# A nanobody against a Sphingomonas pyrroline-5-carboxylate reductase domain

A phenylalanine on one of the target's helices is the landmark of this site, with an arginine to one side and an asparagine-containing loop nearby. The target was the pyrroline-5-carboxylate reductase catalytic N-terminal domain-containing protein of an unclassified Sphingomonas, possibly just one domain of it, and the binder was a 113-residue nanobody. All structures and binding effects here were predicted by a model, and none is an experimental finding.

Target sequence: MKIAVIGTGRVGSAIAPNIAAAGHDVVYGVRDPADPKHAGGDGIARRSTADAAAWADIIVLAIGWDAVDGALATMGPITGKILIDPINPYDFRNNLAPLIAPDQSAAVLLQAKTDAVVVKALNQVGSGVMADAPVRRIKPLQFVAADDATAKAAVMQLLTDIGFDVRDAGGLDYARELEGMARLWIAQAFGLGLAPTMGWALTGPDA

Starting nanobody: QVQLQESGGGLVQPGGSLRLSCAASGTTRKLENMGWYRQAPGKERELVASIADFDIILYAESVEGRFTISRDNVKNTLYLQMNSLKPEDTAMYYCRDLDTDSWGQGTQVTVSS

Predicted structure:
Amino acid sequence: MKIAVIGTGRVGSAIAPNIAAAGHDVVYGVRDPADPKHAGGDGIARRSTADAAAWADIIVLAIGWDAVDGALATMGPITGKILIDPINPYDFRNNLAPLIAPDQSAAVLLQAKTDAVVVKALNQVGSGVMADAPVRRIKPLQFVAADDATAKAAVMQLLTDIGFDVRDAGGLDYARELEGMARLWIAQAFGLGLAPTMGWALTGPDA
Amino acid sequence: QVQLQESGGGLVQPGGSLRLSCAASGTTRKLENMGWYRQAPGKERELVASIADFDIILYAESVEGRFTISRDNVKNTLYLQMNSLKPEDTAMYYCRDLDTDSWGQGTQVTVSS
Repeated sequence: MKIAVIGTGRVGSAIAPNIAAAGHDVVYGVRDPADPKHAGGDGIARRSTADAAAWADIIVLAIGWDAVDGALATMGPITGKILIDPINPYDFRNNLAPLIAPDQSAAVLLQAKTDAVVVKALNQVGSGVMADAPVRRIKPLQFVAADDATAKAAVMQLLTDIGFDVRDAGGLDYARELEGMARLWIAQAFGLGLAPTMGWALTGPDA
Repeated sequence: QVQLQESGGGLVQPGGSLRLSCAASGTTRKLENMGWYRQAPGKERELVASIADFDIILYAESVEGRFTISRDNVKNTLYLQMNSLKPEDTAMYYCRDLDTDSWGQGTQVTVSS
């Protein structure tokens, strides 16, 4: 599959190498691909956000909540493409104060802004867990929430390929709970004395 | 193996200030996920403040607004600025590398009237 990772921050840089290693075609979407800061040793092409989005089948929006409107405008037409939303709508510098109303989610608000098919995923653990997911003895859990069944299945397969134990979380309205799961993970990993190497696992009677 | 050394503790009057430092050695790895913890006599060790991925900052409710965690990436040193100190802040203060679960030896802070 052709995957564009919009942004080279912690989430983008954690997953793009794993996507490439799994045999998918991946590029970064960046503001200025000619900038010398993008001269780098990971072997993944940098393109403009517009060129990356036009090329891709699946777009990962690996940016902050405050950058969403600008990124959507820059990408241009993405109608019917799969748009993965890994965004957690919290103020990370102010004790995770919410950036949106308590009855909303970033994913549902994002879906209202675009004709792309929004899928909620890759928001539930820290970037370190995402980076080393393929080499973990126990695969970290990753829920996927979406209303479109074909888009959900494609994203679930992509996340399986990069080392997650992937589970269907239901419709996109469950993204609010997945964003809450991220807030809880941050509190556990950094606030309550667990390590940021912690991941989630789903156990059952046969596990 | 990373080694952490705290400094800056001492005796201070209520309302005073201290600045703790945590110097890291024995590694060239960038220390991205760090925290300050404290333990008063007879109590469990508790989080005071943490800084993760350089952008995520969490504070215990009891110190919010009074304490500030910060970092000098060039010196690979973690800081805790403690203002408006109270007797209940009296504890041994520890620096922790969250990625390796490595702890320093601690520095004593005593706030007494």

Numbering runs sequentially along each chain and follows no antibody scheme. In the starting model, that phenylalanine, target F190, was surrounded by binder N33, A52, I56, L58 and L98. The binder's CDR2 also reached target R10 and the target loop from F92 to L96. Each variant was built on the running best and compared with it, and all mutations are in the binder.

## CDR2 and CDR3 around the target helix

The first variant combined F54→R in CDR2 with R96→F in CDR3. F54 had rested against target R10, and binder R96 had hydrogen-bonded to the backbone of target G193. The pair was predicted to be damaging, and the model could not place the binder reliably. An arginine facing R10 would bring like charges together, and phenylalanine cannot supply the lost hydrogen bond, so either could have been responsible.

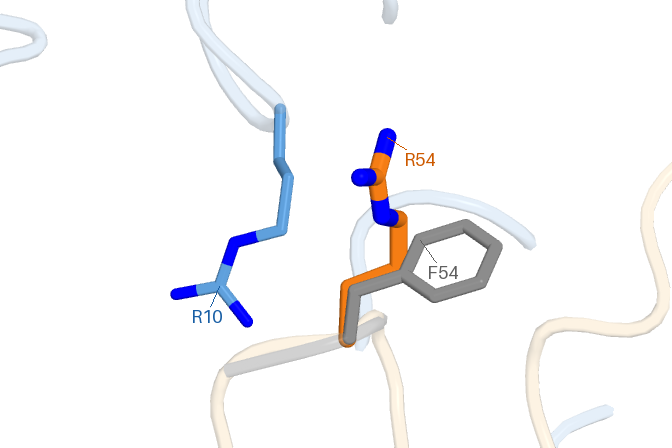
Binder mutation F54→R is shown beside target R10, with the old side chain gray, the new one orange and target residues blue. In every panel, a dashed line is a polar contact in that particular model; some don't hold up in repeat predictions, and the text doesn't count them.

Next came A52→M in CDR2 and D99→H in CDR3. A52 had sat against target F190, whereas D99 had only grazed target P196 and T197. This variant was predicted to bind worse, with no dependable binding geometry. Methionine may have been too long for the space beside the ring, although the histidine's share is unknown.

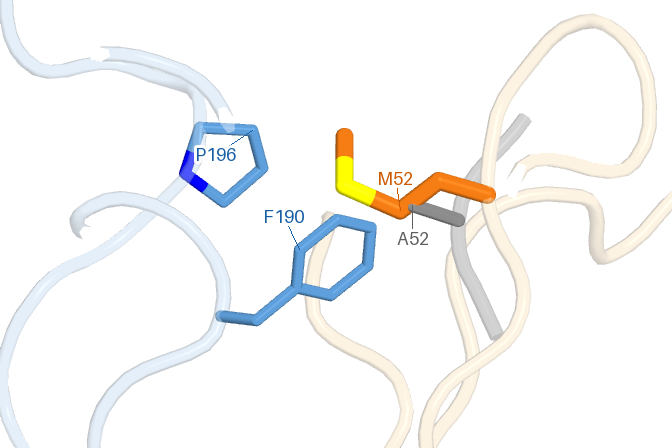
Binder mutation A52→M is shown with target F190 and P196.

D53→W and L98→W replaced an aspartate that formed a salt bridge with target R10 and a leucine that touched target F190 and P196. Together they were predicted to destabilize the complex, and its arrangement became uncertain. Losing a complementary charge and fitting in two bulky rings are both plausible costs.

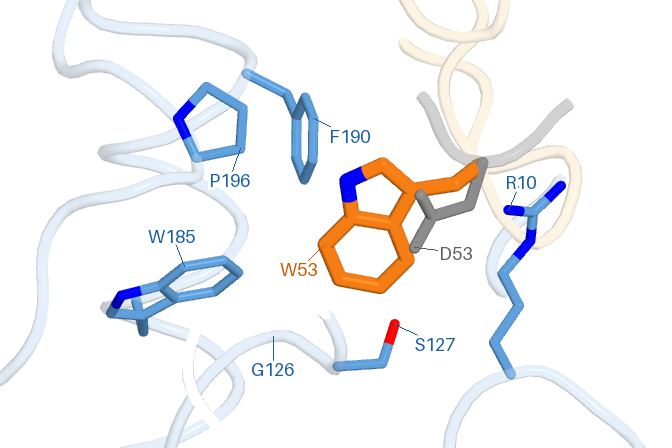
Binder mutation D53→W is shown among target R10, G126, S127, W185, F190 and P196.

A52→S, made alone, added a hydroxyl to the alanine next to target F190. It was predicted to be damaging, and no trustworthy placement emerged. Serine is only slightly larger, so the likely problem was burying a polar group against the ring. Taken with the methionine variant, this suggests that position 52 suits something both small and nonpolar.

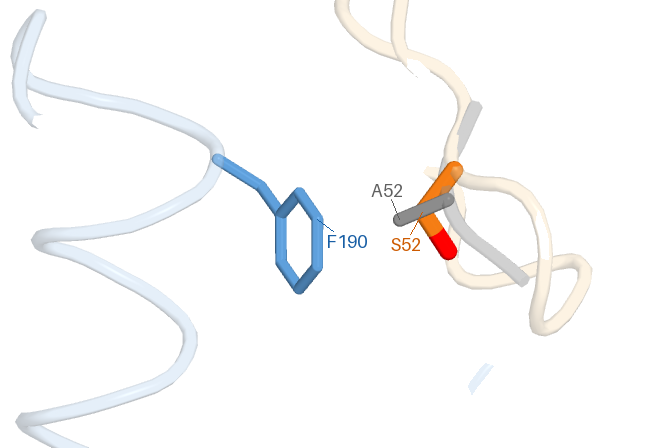
Binder mutation A52→S is shown next to target F190.

Another variant paired D53→E with L58→H, both in CDR2. D53 had been salt-bridged to target R10, and L58 had lain against target L96 and F190. Binding was predicted to be worse, and the model again failed to settle on a complex. Glutamate kept the charge while histidine put a polar ring into a greasy spot, which makes histidine the likelier culprit, though this variant could not separate them.

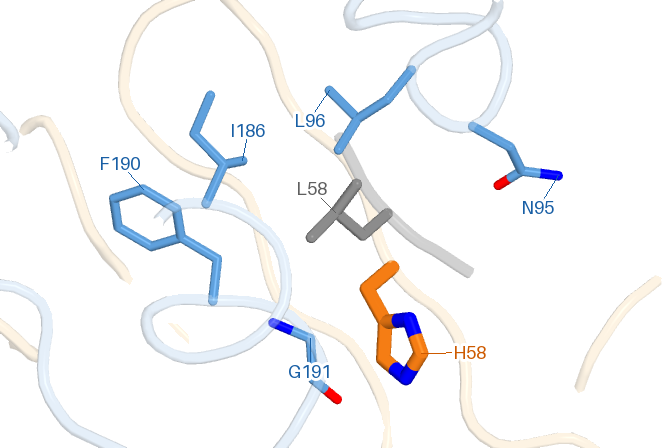
Binder mutation L58→H is shown with target N95, L96, I186, F190 and G191.

I56→F and L98→A changed two hydrophobic neighbors of target F190. I56 had also touched target F92, and L98 had reached target P196. The combination was predicted to destabilize the complex, leaving the binder's position in doubt. One mutation may have crowded the interface and the other left a gap. The starting design remained the running best.

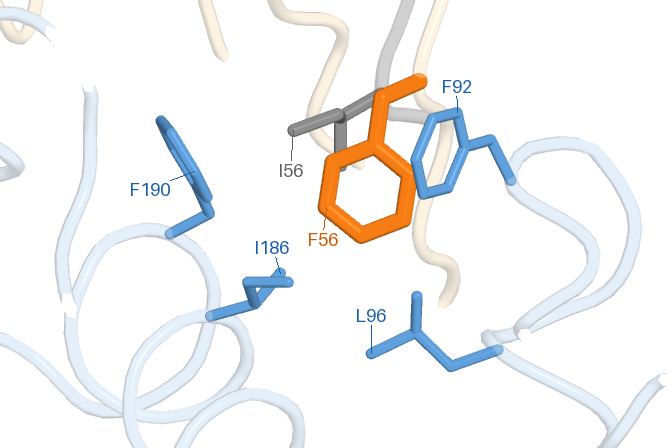
Binder mutation I56→F is shown with target F92, L96, I186 and F190.

## Target R10 and the flank of F190

F54→E, on its own, replaced the aromatic ring that had leaned on target R10. It was predicted to be advantageous and became the running best. E54 formed a salt bridge with R10, so an opposite charge apparently served this arginine better than a ring did. That reading also fits the earlier result with arginine at position 54.

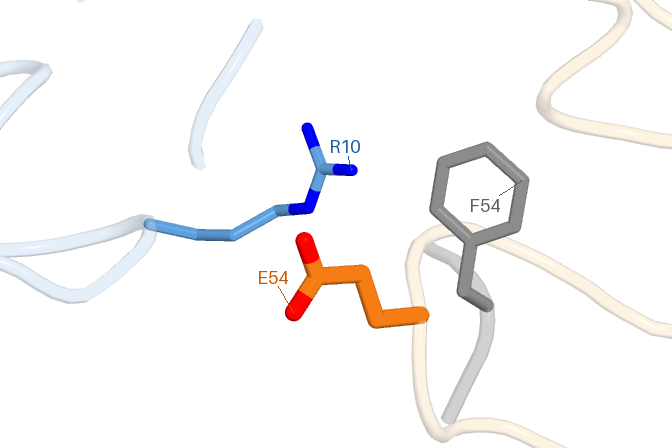
Binder mutation F54→E is shown beside target R10.

On that background came D53→E and L98→I. In the running best, D53 touched target R10 without a salt bridge, and L98 touched only target F190. The variant was predicted to bind far better, and both mutations were carried forward. E53 formed a salt bridge with R10 and also reached F190, while I98 contacted F190 and P196. Binder framework residue Y37 joined in, hydrogen-bonding to the backbone of target G191 and lying against G191 and L192. These modest changes in shape may have let the whole nanobody sit more snugly, but the variant alone did not show which mattered more.

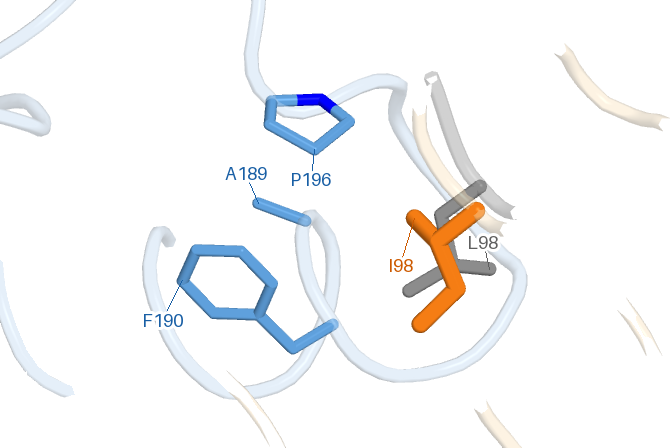
Binder mutation L98→I is shown with target A189, F190 and P196.

## CDR2 between the target helix and loop

L58→V shortened a side chain that had contacted target L96, A187 and F190. The change was predicted to be severely damaging and was not kept. V58 only brushed target N95 and I186. Binder Y37 also lost its hydrogen bond and contact with target G191, and binder I56 came away from F190. Leucine's reach seems necessary to span the helix and loop, and the distant losses suggest that it helped set the binder's orientation.

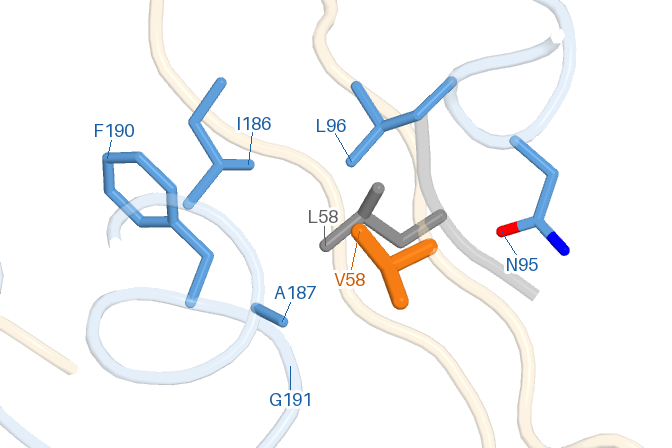
Binder mutation L58→V is shown with target N95, L96, I186, A187, F190 and G191.

E53→D restored the original aspartate in place of the glutamate that touched target R10 and F190. The reversion was predicted to bind worse, so E53 stayed. D53 still formed a salt bridge with R10 but no longer reached F190. Binder E54 lost R10 altogether, and binder Y37 no longer nestled against target G191. This isolated a benefit of glutamate in this background: its extra methylene probably allowed contact with F190 while leaving room for both acids near R10.

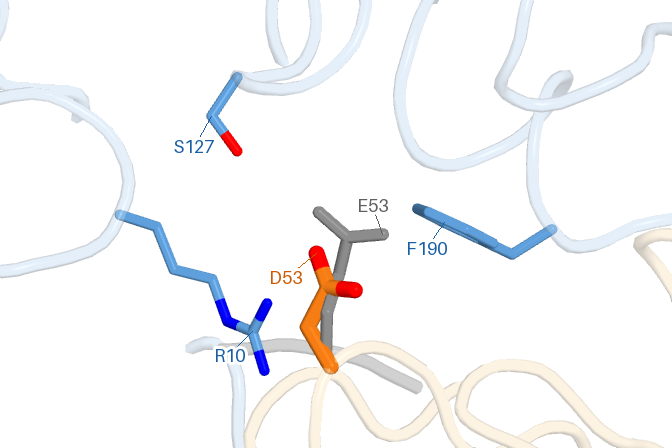
Binder mutation E53→D is shown with target R10, S127 and F190.

S50→F and I56→V were then tried together. S50 had hydrogen-bonded to the backbone of target F190, and I56 had touched target F92, I186 and F190. The pair was predicted to destabilize the complex greatly and was dropped. F50 met I186 and F190 but could not make the hydrogen bond, and V56 retained only F92. Although binder L58 gained target N95, binder Y37 let go of target G191 and binder E53 left F190. The new ring may have wedged the surfaces apart, or the shorter valine may have supported them poorly.

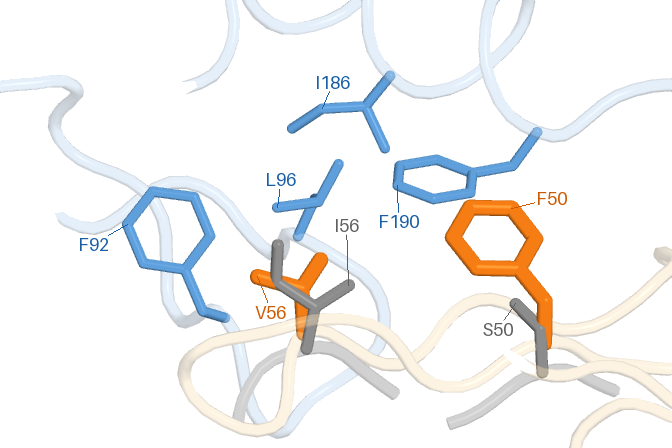
Binder mutations I56→V and S50→F are shown with target F92, L96, I186 and F190.

R29→Y in CDR1 was combined with E54→P. R29 had no consistent target contact, while E54 touched target F92 and formed a salt bridge with target R10. Predicted binding was much worse, and the running best stood. Y29 made no lasting contact either, and P54 touched R10 without a salt bridge. Binder Y37 moved its hydrogen bond from the backbone of target G191 to that of F190, binder S50 lost its own bond to F190, and binder L58 picked up target I186. Proline probably both removed a useful charge and constrained CDR2, though an effect of Y29 cannot be excluded.

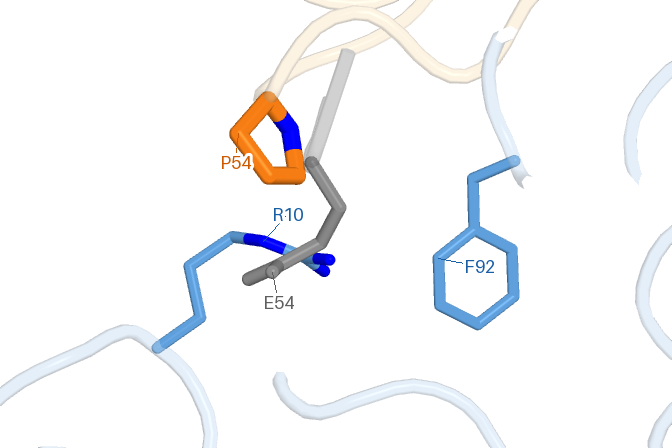
Binder mutation E54→P is shown with target R10 and F92.

## The target's asparagine loop and the sides of F190

T28→D in CDR1 came with Y59→W in CDR2. T28 had no regular partner on the target, and Y59 had hydrogen-bonded to target N95 through its backbone. This variant was predicted to stabilize the complex greatly and became the running best. W59 kept the backbone bond and laid its larger ring against target N94 and N95, although binder E64 lost its hydrogen bond to N95. D28 remained without a stable contact. The added tryptophan surface is the more visible explanation, but neither mutation was tested alone.

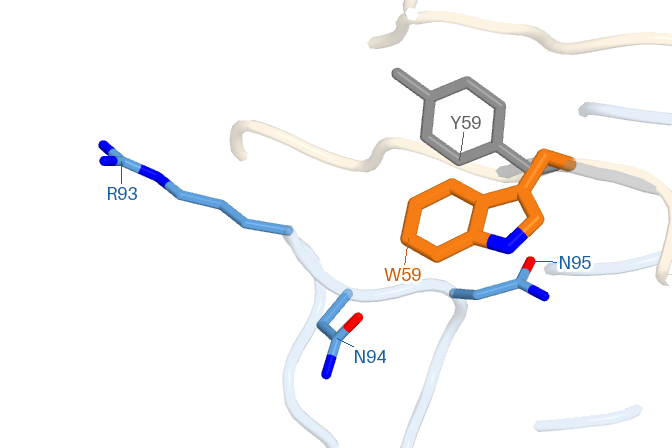
Binder mutation Y59→W is shown with target R93, N94 and N95.

I98→Y replaced the isoleucine lying against target F190 and P196. It was predicted to be strongly damaging, so I98 was retained. Y98 touched both residues and added a hydrogen bond to the F190 backbone. Binder E53 gained a hydrogen bond to target S127, and binder L58 reached target I186. However, binder Y37 lost its hold on target G191 and L192. The larger ring probably displaced that framework contact, at a cost the new bonds did not repay.

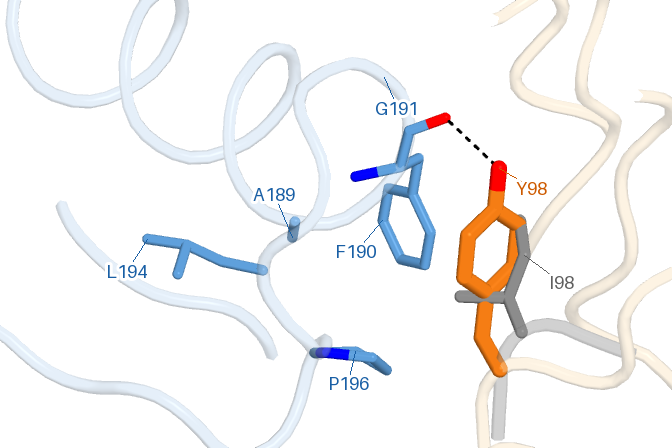
Binder mutation I98→Y is shown with target A189, F190, G191, L194 and P196.

S50→Y and L58→F replaced the serine bonded to the backbone of target F190 and the leucine touching target N95, L96, A187 and F190. The variant was predicted to bind far worse and was set aside. Y50 contacted target F190 and G191 without the hydrogen bond, and F58 kept only N95. Binder Y37 no longer pressed against G191, binder E54 lost target F92, and binder I56 lost target I186. Either ring may have been too bulky for this closely fitted region.

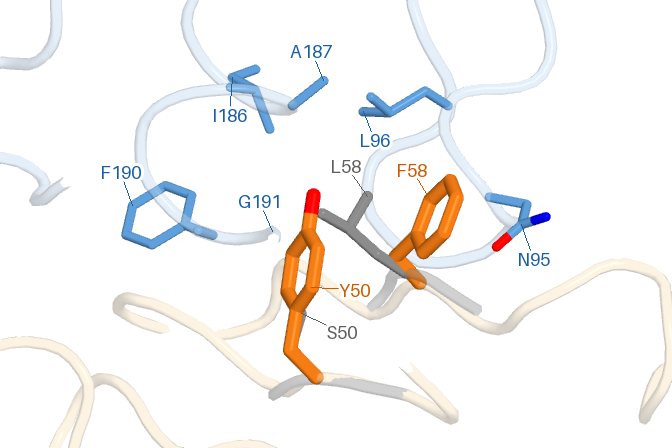
Binder mutations L58→F and S50→Y are shown with target N95, L96, I186, A187, F190 and G191.

## The assembled interface

The best design overall carried T28→D, D53→E, F54→E, Y59→W and L98→I. It was predicted to bind far better than the starting nanobody, and its interface was modelled with confidence.

Final nanobody: QVQLQESGGGLVQPGGSLRLSCAASGTDRKLENMGWYRQAPGKERELVASIAEEDIILWAESVEGRFTISRDNVKNTLYLQMNSLKPEDTAMYYCRDIDTDSWGQGTQVTVSS

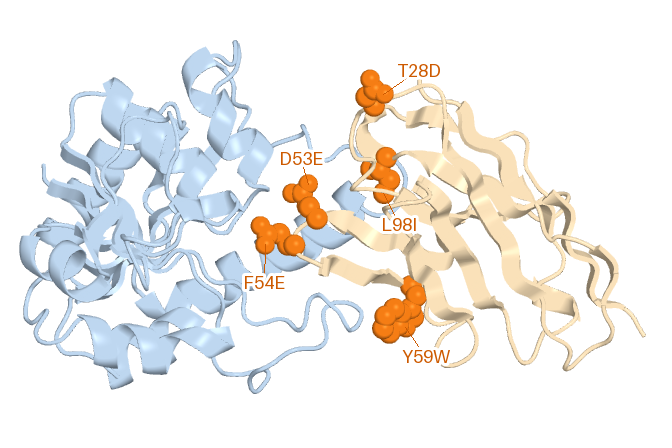
The whole final complex is shown with the target pale blue, the binder pale orange and the side chains that differ from the start as orange spheres.

## What this target wants from a binder

The predictions favor a close, mostly aliphatic fit around target F190: alanine at binder position 52, isoleucine at 56, leucine at 58 and isoleucine at 98. Binder S50 supplied a hydrogen bond to the F190 backbone, and binder Y37 held the neighboring G191 and L192. Every variant that loosened Y37 from G191 was predicted to bind worse.

Near target R10, the predictions favor glutamates at binder positions 53 and 54. In the final model both touched R10, but the salt bridge came from binder E32, so an acidic patch may matter more than any particular pairing. Along the target loop, they favor keeping the salt bridge from binder D55 to R93 and the backbone hydrogen bonds of binder I57 and W59. Tryptophan at 59 appears suitable, with the caveat that it arrived together with D28.

The predictions argue against a polar residue at binder position 52, a shorter side chain at 53 or 58, and tyrosine at 98. Less certainly, since these came in pairs, they disfavor aromatic rings at 50, 56 and 58, and arginine or proline at 54.